Q: The target is a UspA domain-containing protein from Kocuria.

Target sequence: MSDIPIETPTGDRIIVGVDGSDHSKEALREAARLAQALDAPLEAIACWQDPALYATSYGYIPELDPEAFQSDARRMLQETLQEVFGETRPARLTTRLLRGRAAELLVEESRSARMLVVGARGVGGVLGMILGSVSSALVSHAHCPVLVVRR

Starting minibinder: EEEVRVFYVNSKEKFKRILDILSKAKELRGKKIVLNFSFEGEEFELTEETYEELKEDFLEIVQ

Co-folded model of the target and the binder:
């Protein structure tokens, strides 16, 4: 008798967080090399935040169109993949768009990942800091190994 | 220009998984790998010689 893996507790996929920054592009390159070396699936995840969080008692805020935010994230992800891989994407690459705060979402995704790869600083990083806010949260709270890529 | 890769280690389970990754992706051991042990803030640079020492010593400590 063996435990039934209804859902694999430790998945085989390598997750990489993508936010369009140069650091996340380097993280994506490294994650692809690792996925190849480990013969593992690679999943590139981009996160976007629903502006409905800010649609409070005012009822309507035109510049907070949720579909525009999602479309921007999708375009950013595709442009990043094109820049990093061009015509030769990894064979086992998949992509996901997740709605919510990147740190919280990636911590949750880490429960089923073999490892998570992120850049040292994201788009909103502070000059002079080694880690951005997302990577800092992941090194403290992720449930899988976190590799932080610095140039 | 030197590439730097940092694994943050905050549990025995993560350390074991990192060692497994390093054993299978040997090209990472040729890069500058830093293990940051968040409990102590200690950093450790890996070489082929120190990889085996770290594996033995750290696993004993965190088991």

A: All structures and binding outcomes here are predictions, with no experimental measurement behind them.

Q: What happens with lysine in place of the binder's Asn10 and histidine in place of its Glu27?

A: Computed binding goes down. Both are loop residues at the fringe of the interface, Asn10 grazing target Val139 and Ser140, and Glu27 grazing target Arg33. The model cannot place the new design reliably, so there are no new contacts to explain the drop. The starting sequence remains the working design.

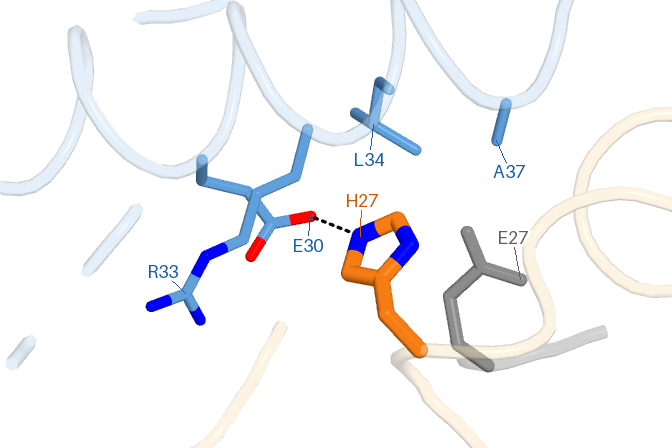
Histidine in place of Glu27, with the old side chain gray, the new one orange, and target Glu30, Arg33, Leu34 and Ala37 blue. Each close-up shows one of several predicted models, with close polar atoms joined by dashes; the description keeps to bonds found in a majority of the models.

Q: And tyrosine in place of Val6?

A: That design is less likely to bind, by the model, and is set aside. Val6, in the binder's first strand, forms a backbone hydrogen bond with the backbone of target Val148. Tyrosine could in principle do the same, but the predicted complex is too uncertain to show what changes.

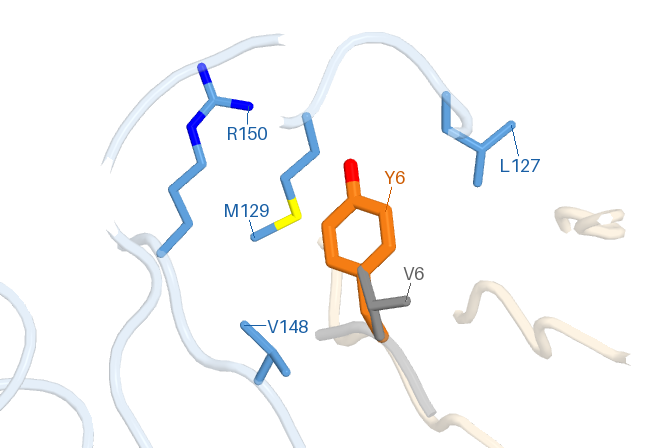
Tyrosine in place of Val6, with target Leu127, Met129, Val148 and Arg150.

Q: What about tyrosine in place of Val6, glutamine in place of Lys14 and histidine in place of Glu27 together?

A: Computed binding goes up, and this becomes the working design. Tyr6 keeps the backbone bond to target Val148 and rests against target Arg150. Gln14, in the first helix, retains lysine's hydrogen bond to the backbone of target Ala142, while its packing shifts from target His143 and Cys144 to Cys144 and Pro145. His27 hydrogen-bonds to target Glu30 and lies against target Arg33 and Leu34.

Elsewhere, binder Tyr8 gains a backbone bond to target Val146, though binder Arg17 loses some contacts. No single substitution can take the credit, particularly as Tyr6 and His27 each appear in a design that fares worse.

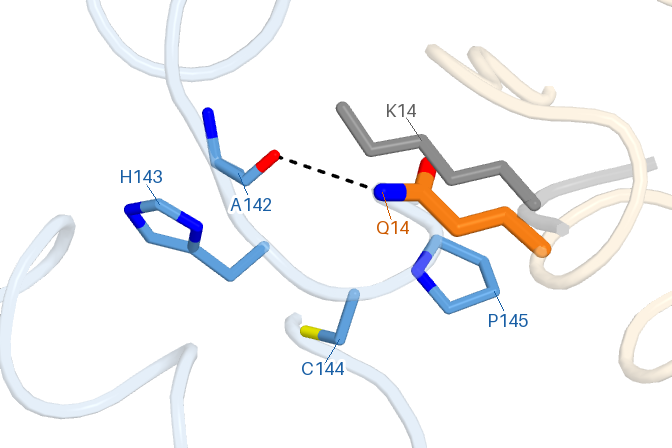
Glutamine in place of Lys14, with target Ala142, His143, Cys144 and Pro145.

Q: How does it fare with glutamate in place of Asn10 and phenylalanine in place of both Ile18 and Ile21?

A: It is far less likely to bind, by the model, so none is kept. In the working design, Asn10 bonds to the backbone of target Ala142, while on the helix Ile18 meets target Pro145 and Ile21 meets target Leu38 and Met115. The rings may be too bulky there, but with no dependable placement of the new binder, that is a guess.

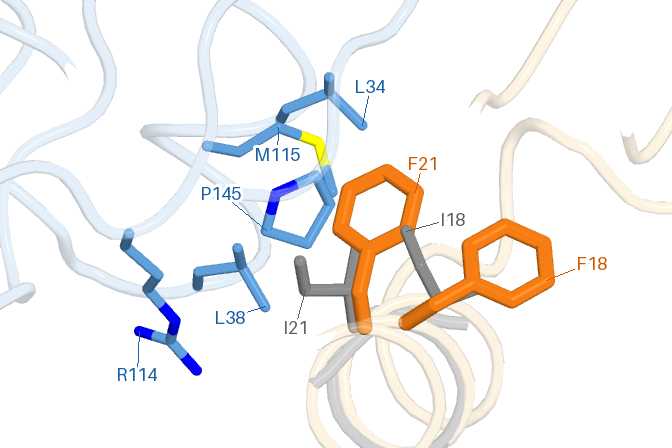
Phenylalanine in place of Ile18 and Ile21, with target Leu38, Arg114, Met115 and Pro145.

Q: What does alanine in place of Gln14 do?

A: It lowers computed binding. Alanine still touches target Pro145, but loses the contact with target Cys144 and the hydrogen bond to the backbone of target Ala142. This suggests that glutamine's reach and amide help hold the helix against that target loop. Gln14 stays.

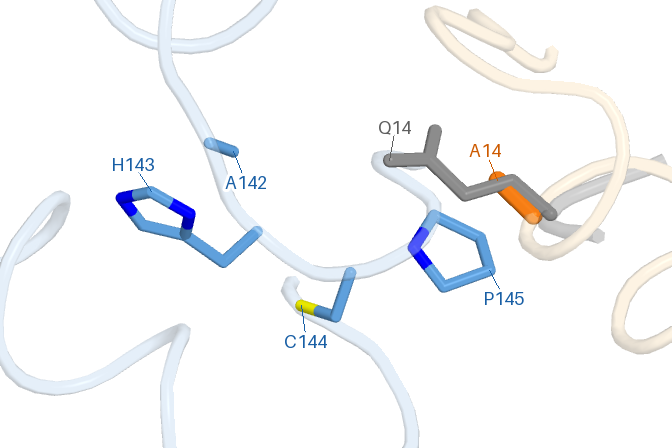
Alanine in place of Gln14, beside target Ala142, Cys144 and Pro145.

Q: And tryptophan in place of Tyr8?

A: By the model, binding becomes less likely, so Tyr8 is retained. Both residues sit against target Val139 and Val148 and pair through the strand backbone with target Val146. Tryptophan even adds a contact with target Met129, so the contacts do not account for the decline.

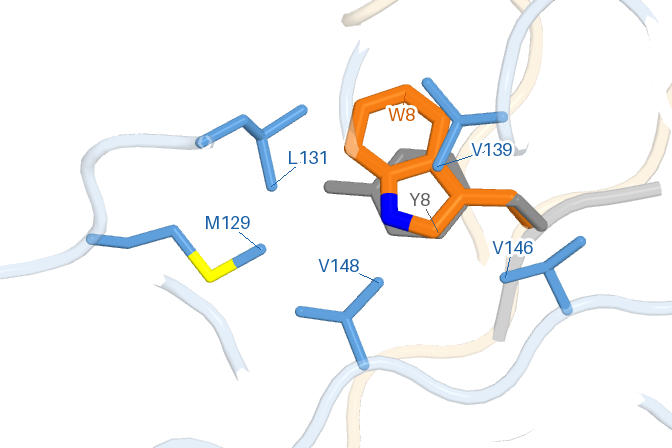
Tryptophan in place of Tyr8, with target Met129, Val139, Val146 and Val148.

Q: What about leucine in place of Ile18?

A: This design is more likely to bind, by the model, and becomes the working design. Leucine touches target Pro145 just as isoleucine does. Around it, binder Val9 now reaches that proline, and binder Arg17 regains contact with target Cys144 and a hydrogen bond to the backbone of target His143. Leucine branches farther from the backbone and generally suits helices better, which may help this one settle.

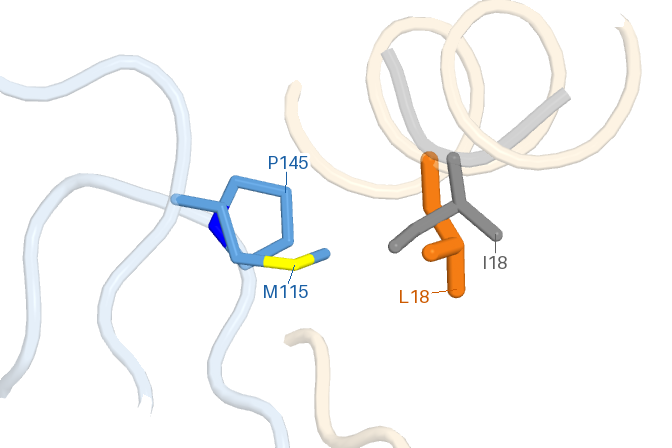
Leucine in place of Ile18, with target Met115 and Pro145.

Q: What comes of asparagine in place of Glu3, with glutamate in place of Arg17?

A: Computed binding is essentially unchanged, and the working design stands. Loop residue Glu3 lies near the similarly charged target Glu26, whereas Asn3 makes no lasting contact. Glu17 forms a salt bridge with target Arg114 and still touches target Pro145, but gives up arginine's contacts with target His143 and Cys144. The gains and losses may cancel.

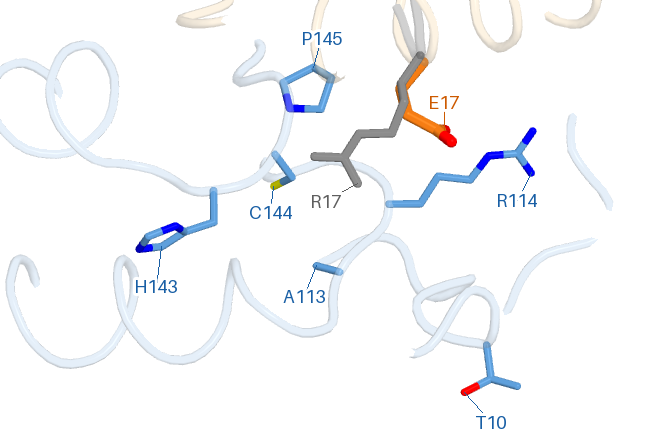
Glutamate in place of Arg17, with target Arg114, His143, Cys144 and Pro145.

Q: Suppose the helix has tryptophan in place of Arg17, aspartate in place of Ile21 and tryptophan in place of Lys24?

A: Computed binding falls sharply, and all three are dropped. Trp17 lies against target Arg114, Cys144 and Pro145 but loses the bond to target His143, and Trp24 keeps lysine's contact with target Leu38. Asp21 trades packing against target Leu38 and Met115 for a salt bridge to target Arg114, while binder Asp20 loses its own bridge to that arginine. Putting a charge at a hydrophobic contact is a plausible cause, though it is not isolated here.

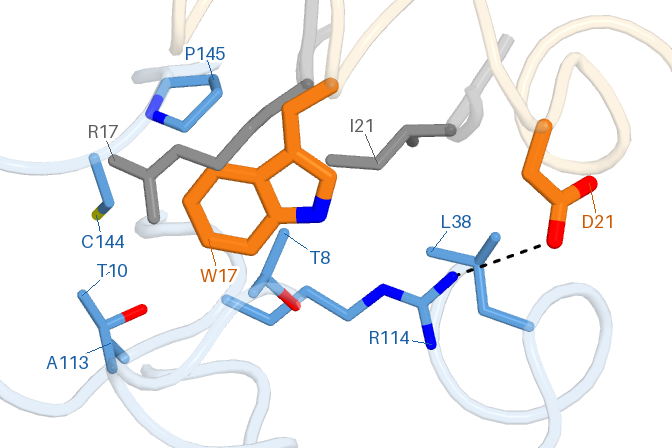
Tryptophan in place of Arg17 and aspartate in place of Ile21, with target Leu38, Arg114, Cys144 and Pro145.

Q: How about histidine in place of Asn10?

A: The model makes that design less likely to bind. In the working design, Asn10 hydrogen-bonds to the target backbone at Ser140 and Ala142, whereas histidine only brushes target Val139 and Ser140. The small amide seems to fit this stretch of backbone better than a ring, and it stays.

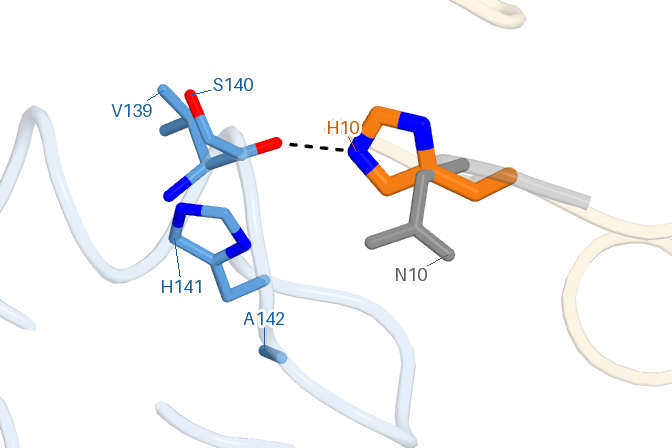
Histidine in place of Asn10, near target Val139, Ser140, His141 and Ala142.

Q: And tyrosine in place of Phe37?

A: Computed binding rises, and Tyr37 joins the working design. Neither residue at this loop position touches the target consistently. Elsewhere, binder Arg17 gains a hydrogen bond to the backbone of target Ala113, and binder Phe39 meets target Ser140, so the added hydroxyl may act indirectly, through the loop's position.

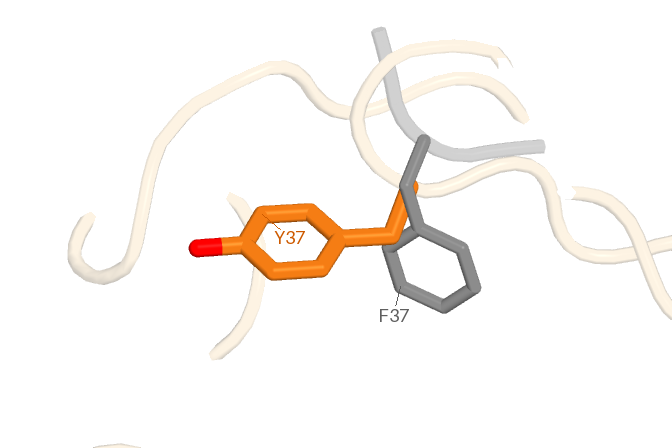
Tyrosine in place of Phe37, with no target residue near enough to be drawn.

Q: What happens with glutamine in place of Arg17 and threonine in place of Ser38?

A: Binding is more likely, by the model, and both carry forward. Gln17 keeps only the contact with target Pro145, shedding arginine's contact with target Cys144 and its bonds to the target backbone at Ala113 and His143. Binder loop position 38 has no stable contact either way, and binder Phe39 leaves target Ser140. These losses do not explain the gain, and the two substitutions cannot be separated.

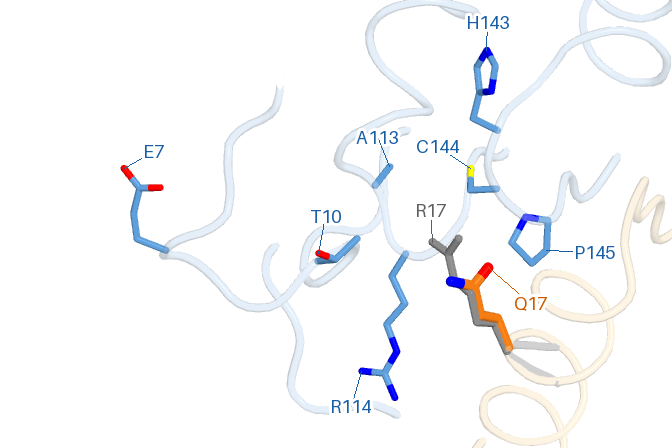
Glutamine in place of Arg17, with target Ala113, Arg114, His143, Cys144 and Pro145.

Q: What about isoleucine in place of Val9?

A: Computed binding goes down, so Val9 remains. Either strand residue touches target Pro145. Binder Glu3 now comes near target Glu26, an unfavorable pairing of charges, but nothing at the substituted position clearly explains the result.

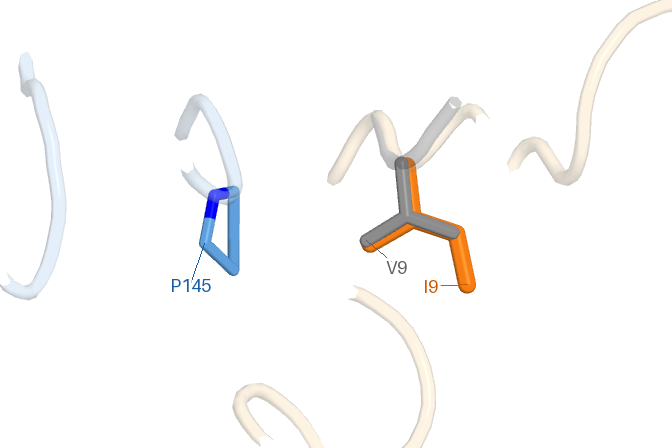
Isoleucine in place of Val9, beside target Pro145.

Q: And isoleucine in place of Leu19?

A: The design is less likely to bind, by the model, and Leu19 is kept. Neither residue makes a persistent target contact, so the interface offers no explanation. Isoleucine may simply suit the binder's helix less well.

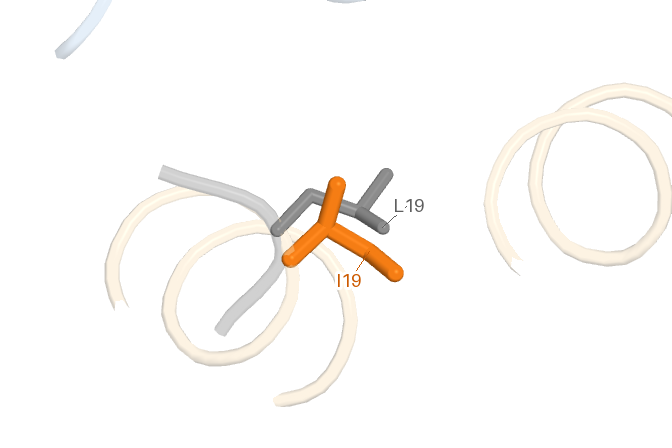
Isoleucine in place of Leu19, with no target residue close enough to show.

Q: How do tryptophan in place of Phe7, arginine in place of Gln14 and lysine in place of Gln17 fare?

A: Computed binding drops steeply, leaving the working design as it is. On the strand, Trp7 keeps phenylalanine's contacts with target Met115 and Leu147 and adds target Leu34. Arg14 bonds to target His143 instead of Ala142 and leaves target Pro145, which Lys17 touches as glutamine does. The lost Ala142 bond, the larger ring or added positive charge near target Arg114 could each contribute.

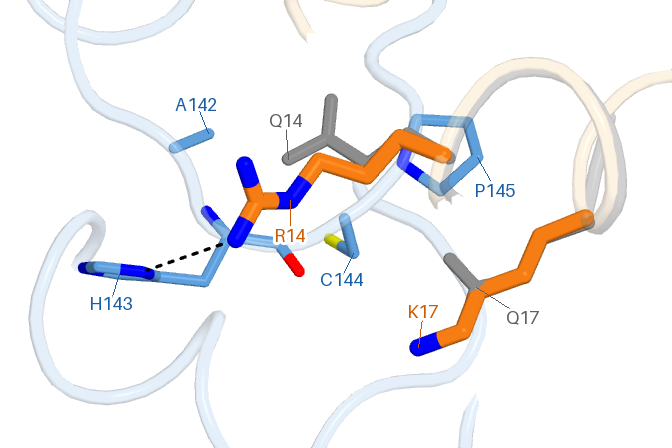
Arginine in place of Gln14 and lysine in place of Gln17, with target Ala142, His143, Cys144 and Pro145.

Q: What about valine in place of Gln14 with phenylalanine in place of Leu18?

A: By the model, this design is much less likely to bind, and it is discarded. Val14 touches target Cys144 and Pro145, but its side chain cannot make glutamine's hydrogen bond to target Ala142. Phe18 meets target Pro145 as leucine does, while binder Val9 loses contact with it. The missing bond and crowding by the ring may both matter.

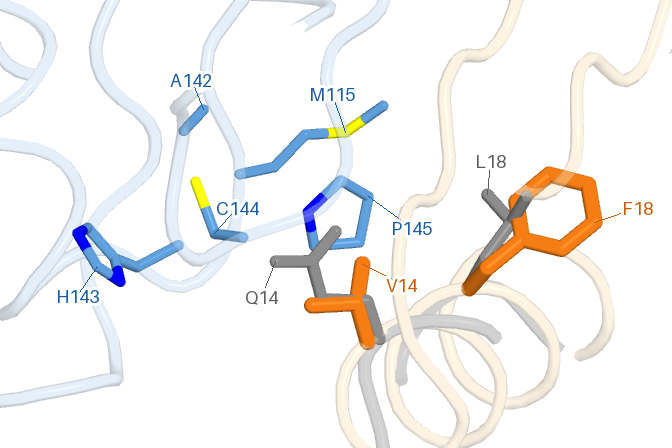
Valine in place of Gln14 and phenylalanine in place of Leu18, with target Met115, Ala142, Cys144 and Pro145.

Q: And glutamine in place of Glu1 with lysine in place of Ile21?

A: Computed binding goes down a long way, so neither is adopted. At the binder's tip, Glu1 rests against target Arg151, which Gln1 hardly reaches. Lys21 keeps isoleucine's contacts with target Leu38, Arg114 and Met115 and bonds to that arginine's backbone, but brings a positive charge beside it. Binder Asp20 loses its salt bridge there, and binder Gln17 leaves target Pro145. Repulsion is a likely factor, though Gln1 may share the blame.

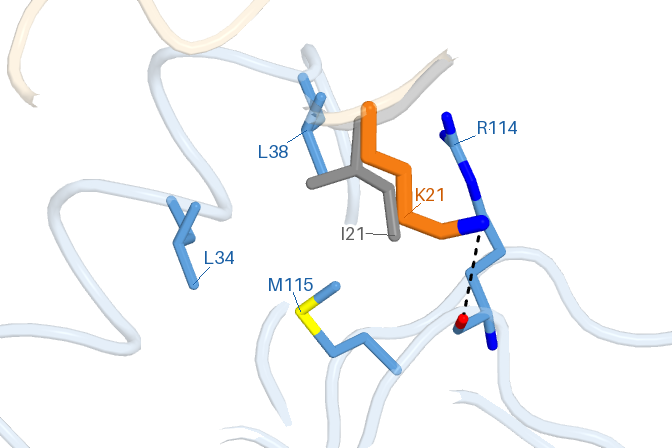
Lysine in place of Ile21, with target Leu34, Leu38, Arg114 and Met115.

Q: Which design comes out best overall?

A: The working design, which differs from the start by Tyr6, Gln14, Gln17, Leu18, His27, Tyr37 and Thr38. By the model, it is far more likely to bind than the starting binder, and its interface is predicted with confidence.

Its sequence: EEEVRYFYVNSKEQFKQLLDILSKAKHLRGKKIVLNYTFEGEEFELTEETYEELKEDFLEIVQ

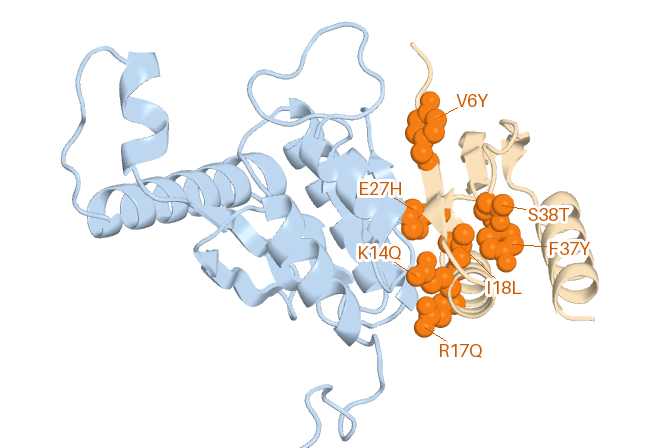
The whole final complex, with the target pale blue, the binder pale orange and side chains that differ from the start as orange spheres.

Q: What does this target want from a binder?

A: The predictions favor a strand that pairs with the target's, through backbone bonds from binder Tyr6 and Tyr8 to target Val148 and Val146. Aromatic side chains cover the neighboring hydrophobic surface, binder Phe7 on target Met115 and Leu147, and binder Tyr8 on target Val139 and Val148.

They also favor amides at binder positions 10 and 14, bonding to the target backbone at Ala142, and moderately sized side chains around target Pro145, supplied by binder Val9, Gln17 and Leu18. Aliphatic binder Ile21 covers target Leu38 and Met115. At the edges, binder Asp20 pairs with target Arg114, and binder Arg5 and His27 engage target Glu30.

On the binder, the predictions disfavor losing the amide at 10 or 14, enlarging Tyr8 or Val9, and isoleucine at 19. Designs with a charge at 21 or phenylalanine at 18 fare far worse, although those substitutions always come with others. Overall, the predictions favor matching the shape and polarity of this surface over adding bulk or contacts.